Side-chain swaps in a minibinder against plastocyanin

The target was plastocyanin from Paracoccaceae.

Target sequence: MTTTRRTFLALFAAVPFGGLAGRARACAGVVHASATVHEVDIKTFQFQPSPLTIAPGDTVRWTNRDGIEHSATAVETGAGGQPLFDTGLFGKGESRAVTFTEKGSHDYFCTRHPSMKGRIVVAG

Starting binder sequence: DRGWEREMRKFLREMYEEFRENGGSEEALEELLEEYEDFDEEQRRFLRRMIRNFVEDWEEYGGNLDKLEELYEDYKEELEDWIEEYKEEHR

Predicted starting complex, target first:
Amino acid sequence: MTTTRRTFLALFAAVPFGGLAGRARACAGVVHASATVHEVDIKTFQFQPSPLTIAPGDTVRWTNRDGIEHSATAVETGAGGQPLFDTGLFGKGESRAVTFTEKGSHDYFCTRHPSMKGRIVVAG
Amino acid sequence: DRGWEREMRKFLREMYEEFRENGGSEEALEELLEEYEDFDEEQRRFLRRMIRNFVEDWEEYGGNLDKLEELYEDYKEELEDWIEEYKEEHR
């Protein structure tokens, strides 16, 4: 008896409004995926951690700790020749985020310093 | 301005000149770094990272001298930022 779960759950886990905006929302009555934000630091011309493995639906947030601007720009391009993702250049202390919804491996680099290479692996 | 700060700036300038004059290489720059006796391990680790990144950036640009100038200015700015952080940590 004690190992059985309840029969129904008309419970809502509403997205908190306010200072915690952007958190993943639980949807009532459906199976929901937990969305996670993974941090990548940009420091001394490196992306850390790399490679980084995430689940579909997760977000990667890059924070630039160097004194100069950097980008996280996908190597692969889509239709029209645009990178599949591109943060553009951003400066010290700034952050940019990208949400990855499909499984796959994504090599990326900094457009100004192409020696800076990283990889996002979306698995699960 | 401390003596090691001047030496790090001097090293960066010599690295730039090596690329400008001779095309540079990771090996040549490691030999250059060995001539500097007074860097601590943290300073050496940082400079070795800069050597590797600079060599790779230069290779990607195919020896374009205008890009070499841009790289040098970026790396110079990063060195100054690193120096300030190093000083804060070792006050």

All structures and changes in binding described here were predicted by computation, and none was measured.

Trial 1 made the swap D74S in the binder's fourth helix, where Asp74 formed a salt bridge with the target's Arg112 and a hydrogen bond with its His113. With D74S in place, the binder was predicted to underperform the current lead, at this point the starting design. The variant could not be placed on the target with confidence. Serine may have been too short to maintain contact with this loop.

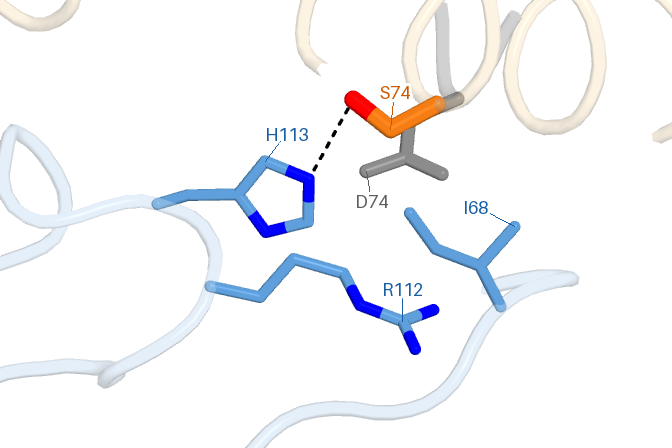
D74S beside the target's Ile68, Arg112 and His113, with the old side chain in gray, the new one in orange and target residues in blue. Only one of the repeated predictions is pictured each time, with dashes for its possible hydrogen bonds; the description keeps to bonds found in a majority of the models.

Trial 2 tested E78R in the same helix. Glu78 packed against the target's Phe45 and Asp66 and hydrogen-bonded to the backbone of Gly67, although its negative charge lay close to that of Asp66. For the E78R variant, the predicted affinity declined sharply. No reliable binding arrangement emerged. Reversing the charge could have relieved repulsion, but the glutamate's fit and backbone hydrogen bond apparently mattered more.

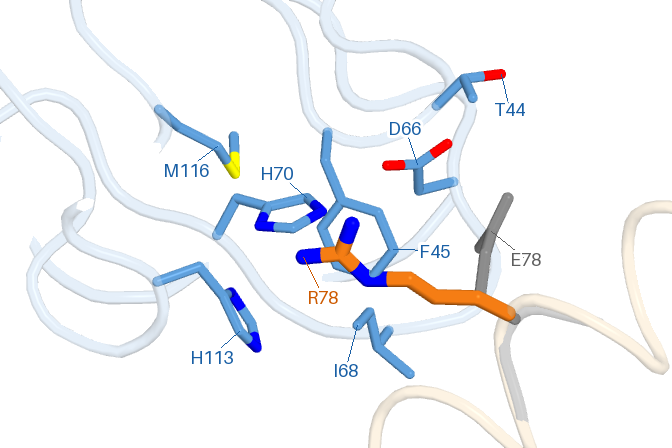
E78R, overlaid on the earlier design's pose, near the target's Phe45, Asp66 and Ile68.

Trial 3 introduced D81S one turn farther along, where Asp81 rested on the target's Gly67 and formed a salt bridge with its Lys92. Relative to the current lead, D81S was expected to bind about the same. Ser81 hydrogen-bonded to Lys92, suggesting that a small polar group could stand in for the charge. The lead kept Asp81.

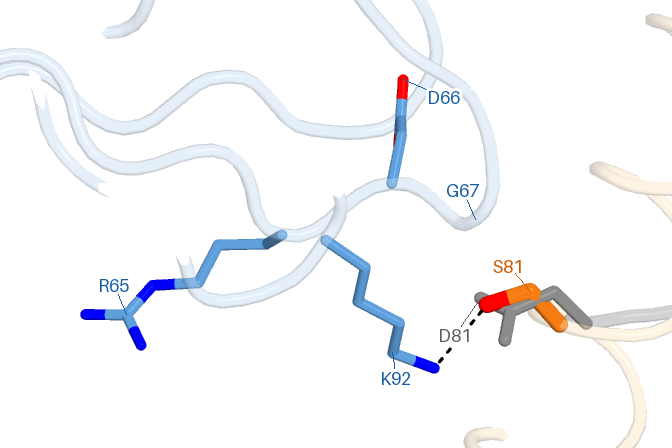
D81S near the target's Asp66, Gly67 and Lys92.

Trial 4 shortened an acidic side chain with E85D. Glu85, also in the fourth helix, formed salt bridges with the target's Lys43 and Lys92. Against the target, the E85D variant performed on par with the current lead in the prediction. Asp85 reached only Lys92, while the binder's Asp81 gained a hydrogen bond to the backbone of the target's Gly67. The gain may have offset the loss, and the swap was not kept.

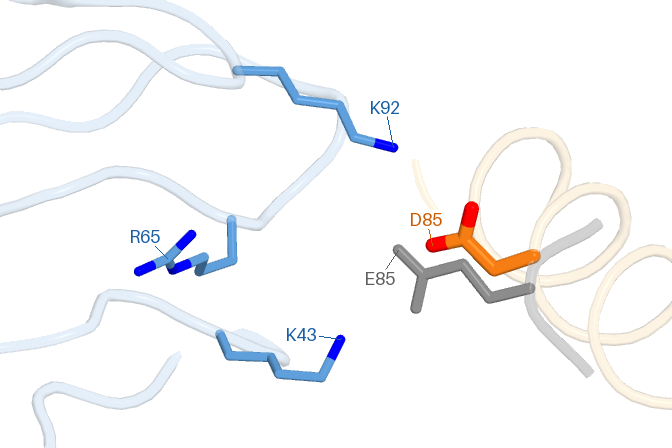
E85D near the target's Lys43, Arg65 and Lys92.

Trial 5 moved to the third helix with E60R, replacing a glutamate that packed on the target's Pro114. With E60R in place, the binder was predicted to match the current lead, which stayed unchanged. The variant bound in a different pose, with Arg60 near the like charge of the target's Lys117. Because the whole binder had moved, the tie said little about how arginine would suit the original site.

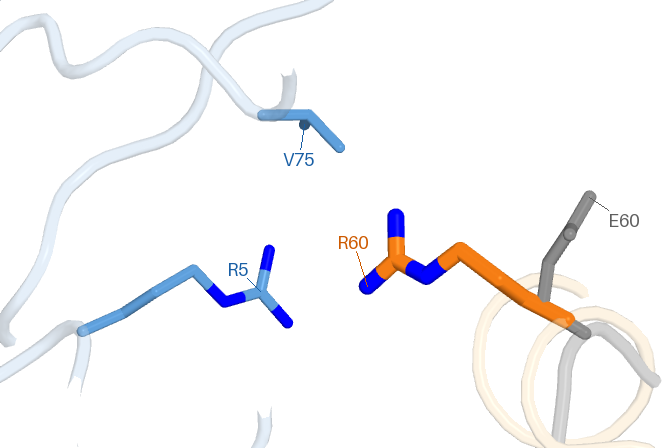
E60R near the target's Arg5 and Val75, with the old binder overlaid on the new pose.

Trial 6 tested D74N, exchanging the aspartate that bonded to the target's Arg112 and His113 for a neutral amide of similar size. For the D74N variant, the predicted affinity held steady. The binder again adopted another pose, in which Asn74 packed on the target's Phe45. A charge at this position thus seemed dispensable for binding, though it may have helped hold the original pose. Asp74 was retained.

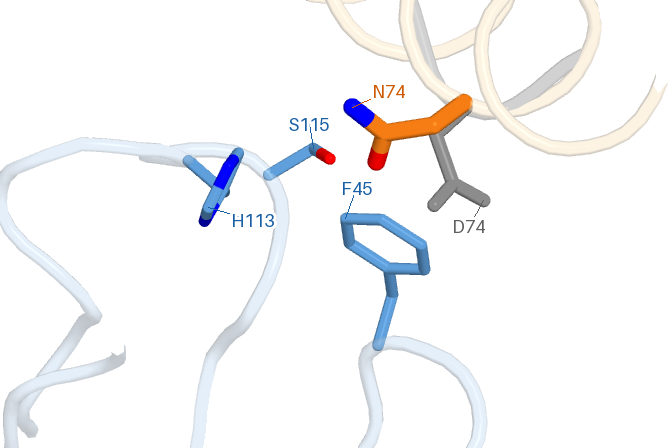
D74N near the target's Phe45, His113 and Ser115, with the old binder overlaid on the new pose.

Trial 7 made the swap D81W, at the aspartate lying against the target's Gly67 and Lys92. Relative to the current lead, D81W was expected to bind worse, and its position on the target was uncertain. Since serine had been tolerated, the bulk of tryptophan was a likelier cause than the missing charge.

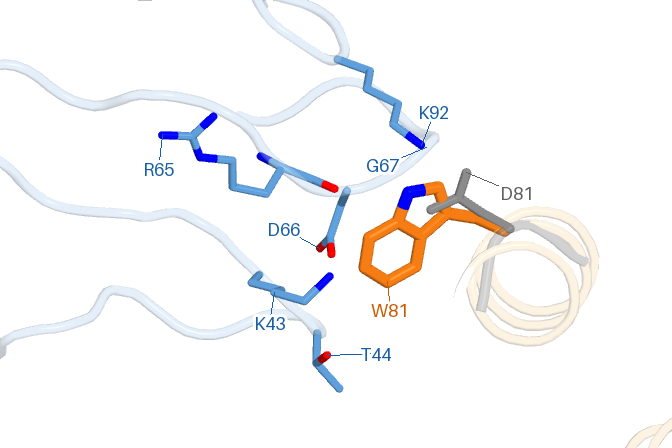
D81W, overlaid on the earlier design's pose, near the target's Arg65, Gly67 and Lys92.

Trial 8 introduced R49I in the third helix. Arg49 packed on the target's Thr44 and Gln46 and hydrogen-bonded to the latter. Against the target, the R49I variant was predicted to perform better, and it became the current lead. Ile49 touched only Thr44, while the binder's Asn53 exchanged a hydrogen bond to the target's Ser115 for packing against it. A compact nonpolar group may have suited the threonine's methyl group better than a long, flexible arginine, and it also removed positive charge near a surface bearing several basic residues.

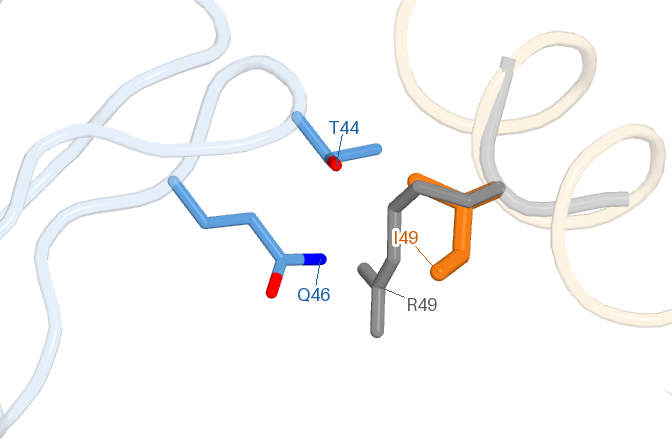
R49I beside the target's Thr44 and Gln46.

Trial 9 tested L71Y in the fourth helix, where Leu71 only grazed the target's His113. With L71Y in place, the binder was predicted to underperform the current lead. Tyr71 made no persistent contact with the target. The contacts did not explain the decline, although the larger ring might have disturbed the binder's own packing.

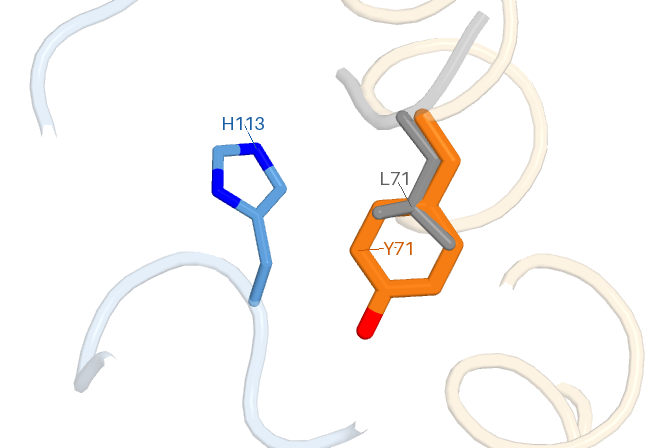
L71Y near the target's His113.

Trial 10 applied E78R to the lead carrying Ile49. Glu78 still lay against the target's Phe45 and Asp66 and bonded to the backbone of Gly67. For this variant, the predicted affinity declined. The binder shifted to another pose, where Arg78 packed on the target's Phe45 and His113 and hydrogen-bonded to Ser115. Arginine had now fared poorly in both backgrounds, supporting the inference that Glu78 helped seat the helix on the loop around Gly67.

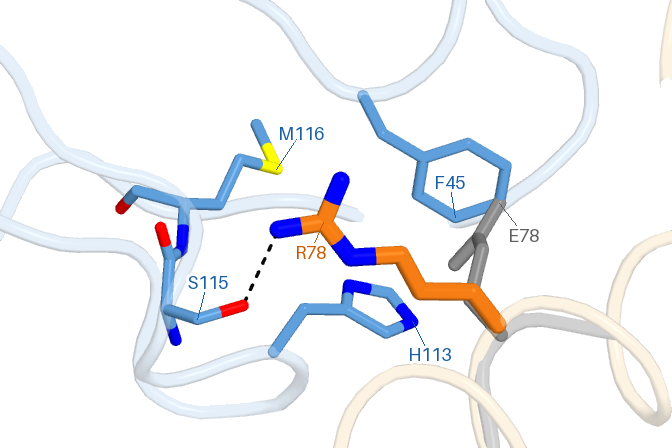
E78R near the target's Phe45, His113 and Ser115, with the old binder overlaid on the new pose.

Trial 11 made the swap W82E in the fourth helix, where Trp82 had no lasting contact with the target. Relative to the current lead, W82E was expected to bind better, and it was carried forward alongside R49I. Glu82 lightly touched the target's Lys43 and Thr44, and the binder's Met50 now packed on the target's Phe45. An acid near the lysine probably offered some attraction, and removing the large ring may have let the helices settle more favorably.

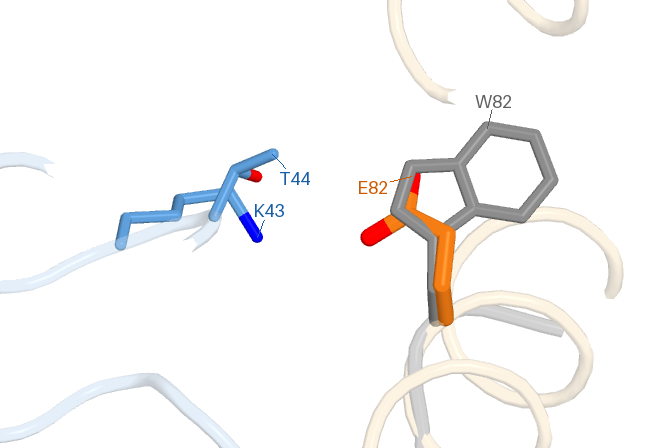
W82E near the target's Lys43 and Thr44, with the old binder overlaid on the new pose.

Trial 12 tested E60L, at the third-helix glutamate that rested on the target's Pro114. Against the target, the E60L variant performed better than the current lead in the prediction, and the swap joined R49I and W82E. Leu60 packed on the same proline, so the likely benefit lay in the character of the contact. Leucine could cover the nonpolar ring without the cost of partly shielding a charge from water.

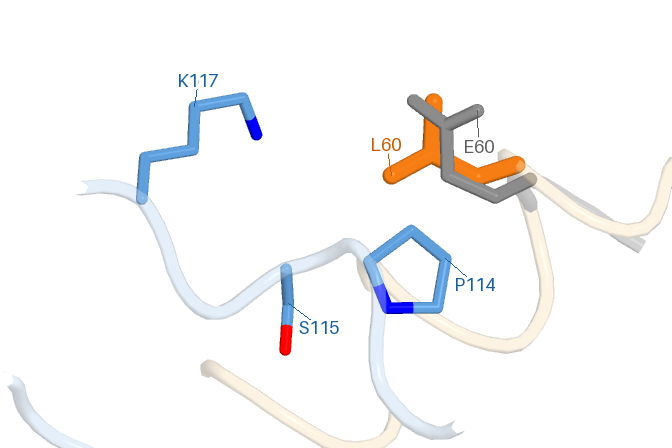
E60L beside the target's Pro114, Ser115 and Lys117.

Trial 13 introduced N53R in the third helix. In the current lead, Asn53 packed on the target's Phe45 and Ser115 and hydrogen-bonded to Gln46, Ser115 and the backbone of Phe45. With N53R in place, the binder was predicted to underperform that lead. Arg53 kept the packing and the bonds involving backbone atoms, but lost the side-chain bonds to Gln46 and Ser115. The binder's Glu56 also lost a salt bridge to the target's Lys117. New packing by the binder's Ile49 on Gln46 and Leu60 on Ser115 apparently could not replace the network organized by the short amide.

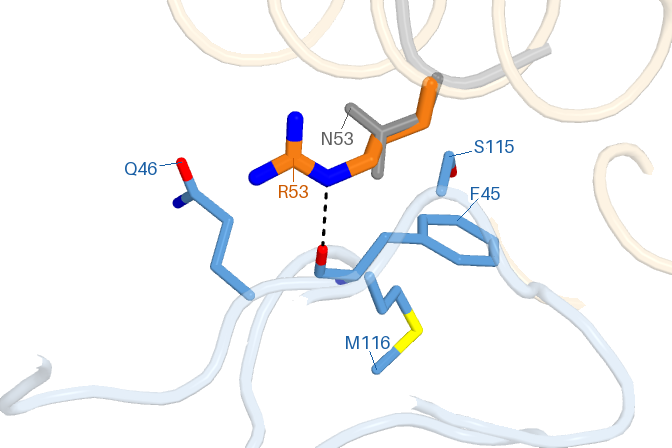
N53R among the target's Phe45, Gln46, Ser115 and Met116.

Trial 14 tested Y61L in the same helix. Tyr61 packed on the target's Pro114 and hydrogen-bonded to the backbone of Thr111 and Arg112. For the Y61L variant, the predicted affinity declined. Leu61 had no stable target contact, and the binder's Met50, Asp57 and Asp74 lost packing on the target's Phe45, Ser115 and Ile68, respectively. Tyrosine's reach and hydroxyl group probably anchored this end of the helix in a way that leucine could not.

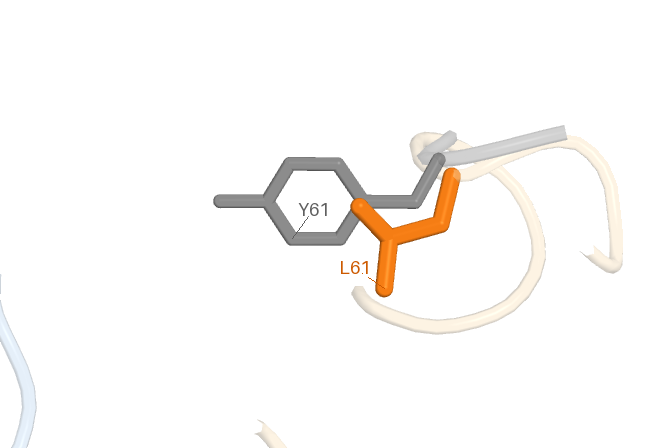
Y61L, with the old binder overlaid on the new pose and no target residue close enough to be drawn.

Trial 15 made the swap E56G, removing a third-helix side chain that packed on the target's Ser115 and paired with its Lys117. Relative to the current lead, E56G was expected to bind worse. Gly56 scarcely reached Ser115. The binder's Leu60 gained packing on that serine, but Asn53 and Asp57 lost theirs, and Asp74 no longer packed on the target's His113. The missing salt bridge and glycine's tendency to loosen helices could both have contributed.

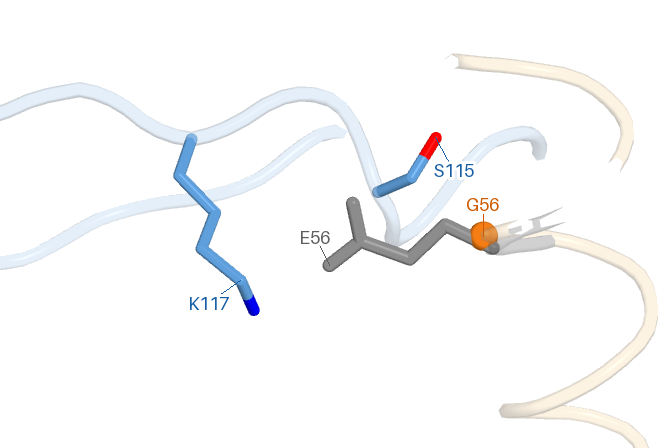
E56G near the target's Ser115 and Lys117.

Trial 16 introduced K76L in the fourth helix, where Lys76 made no consistent contact with the target. Against the target, the K76L variant was predicted to perform on par with the current lead. Leu76 likewise stayed clear of the target, which probably explained the indifference, although the binder's Tyr61 lost its bond to the backbone of the target's Thr111. The swap was not kept.

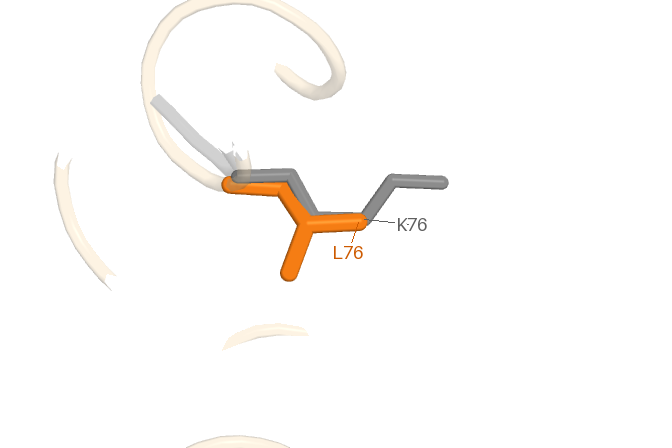
K76L, with no target residue close enough to be drawn.

The best design overall was the one from trial 12, combining R49I, W82E and E60L. It was predicted to bind far better than the starting design, with a confidently modelled interface in which Glu82 formed a salt bridge to the target's Lys43.

Final binder sequence: DRGWEREMRKFLREMYEEFRENGGSEEALEELLEEYEDFDEEQRRFLRIMIRNFVEDWELYGGNLDKLEELYEDYKEELEDEIEEYKEEHR

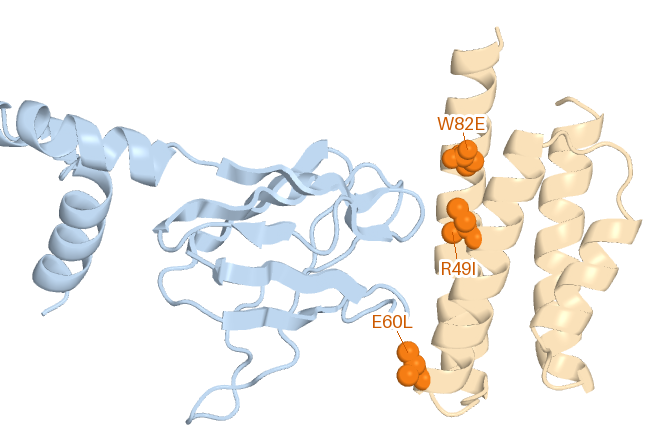
The final complex, with the target in pale blue, the binder in pale orange and the side chains that differ from the start as orange spheres.

The predictions favored a binder whose third and fourth helices lay across the target's loops. On the third helix, they favored nonpolar side chains at the binder's positions 49 and 60, covering the target's Thr44 and Pro114. They also favored a short amide at 53 to bridge the target's Gln46 and Ser115, glutamate at 56 for its Lys117, and tyrosine at 61 to reach the backbone of Thr111 and Arg112. The binder's Phe46, Met50, Asp57 and Tyr75 made further contacts but were never varied.

On the fourth helix, the predictions favored a mostly acidic face, with the binder's Asp74 at the target's Arg112 and His113, Glu78 at the Gly67 backbone, and positions 81, 82 and 85 toward Lys43 and Lys92. Position 81 accepted a small polar residue, 85 accepted either acid, and asparagine at 74 was tolerated with a changed pose. The substitutions to avoid, by the same predictions, were arginine at 53 or 78, large aromatic rings at 71 or 81, and smaller replacements that gave up contacts, namely glycine at 56, leucine at 61 and serine at 74.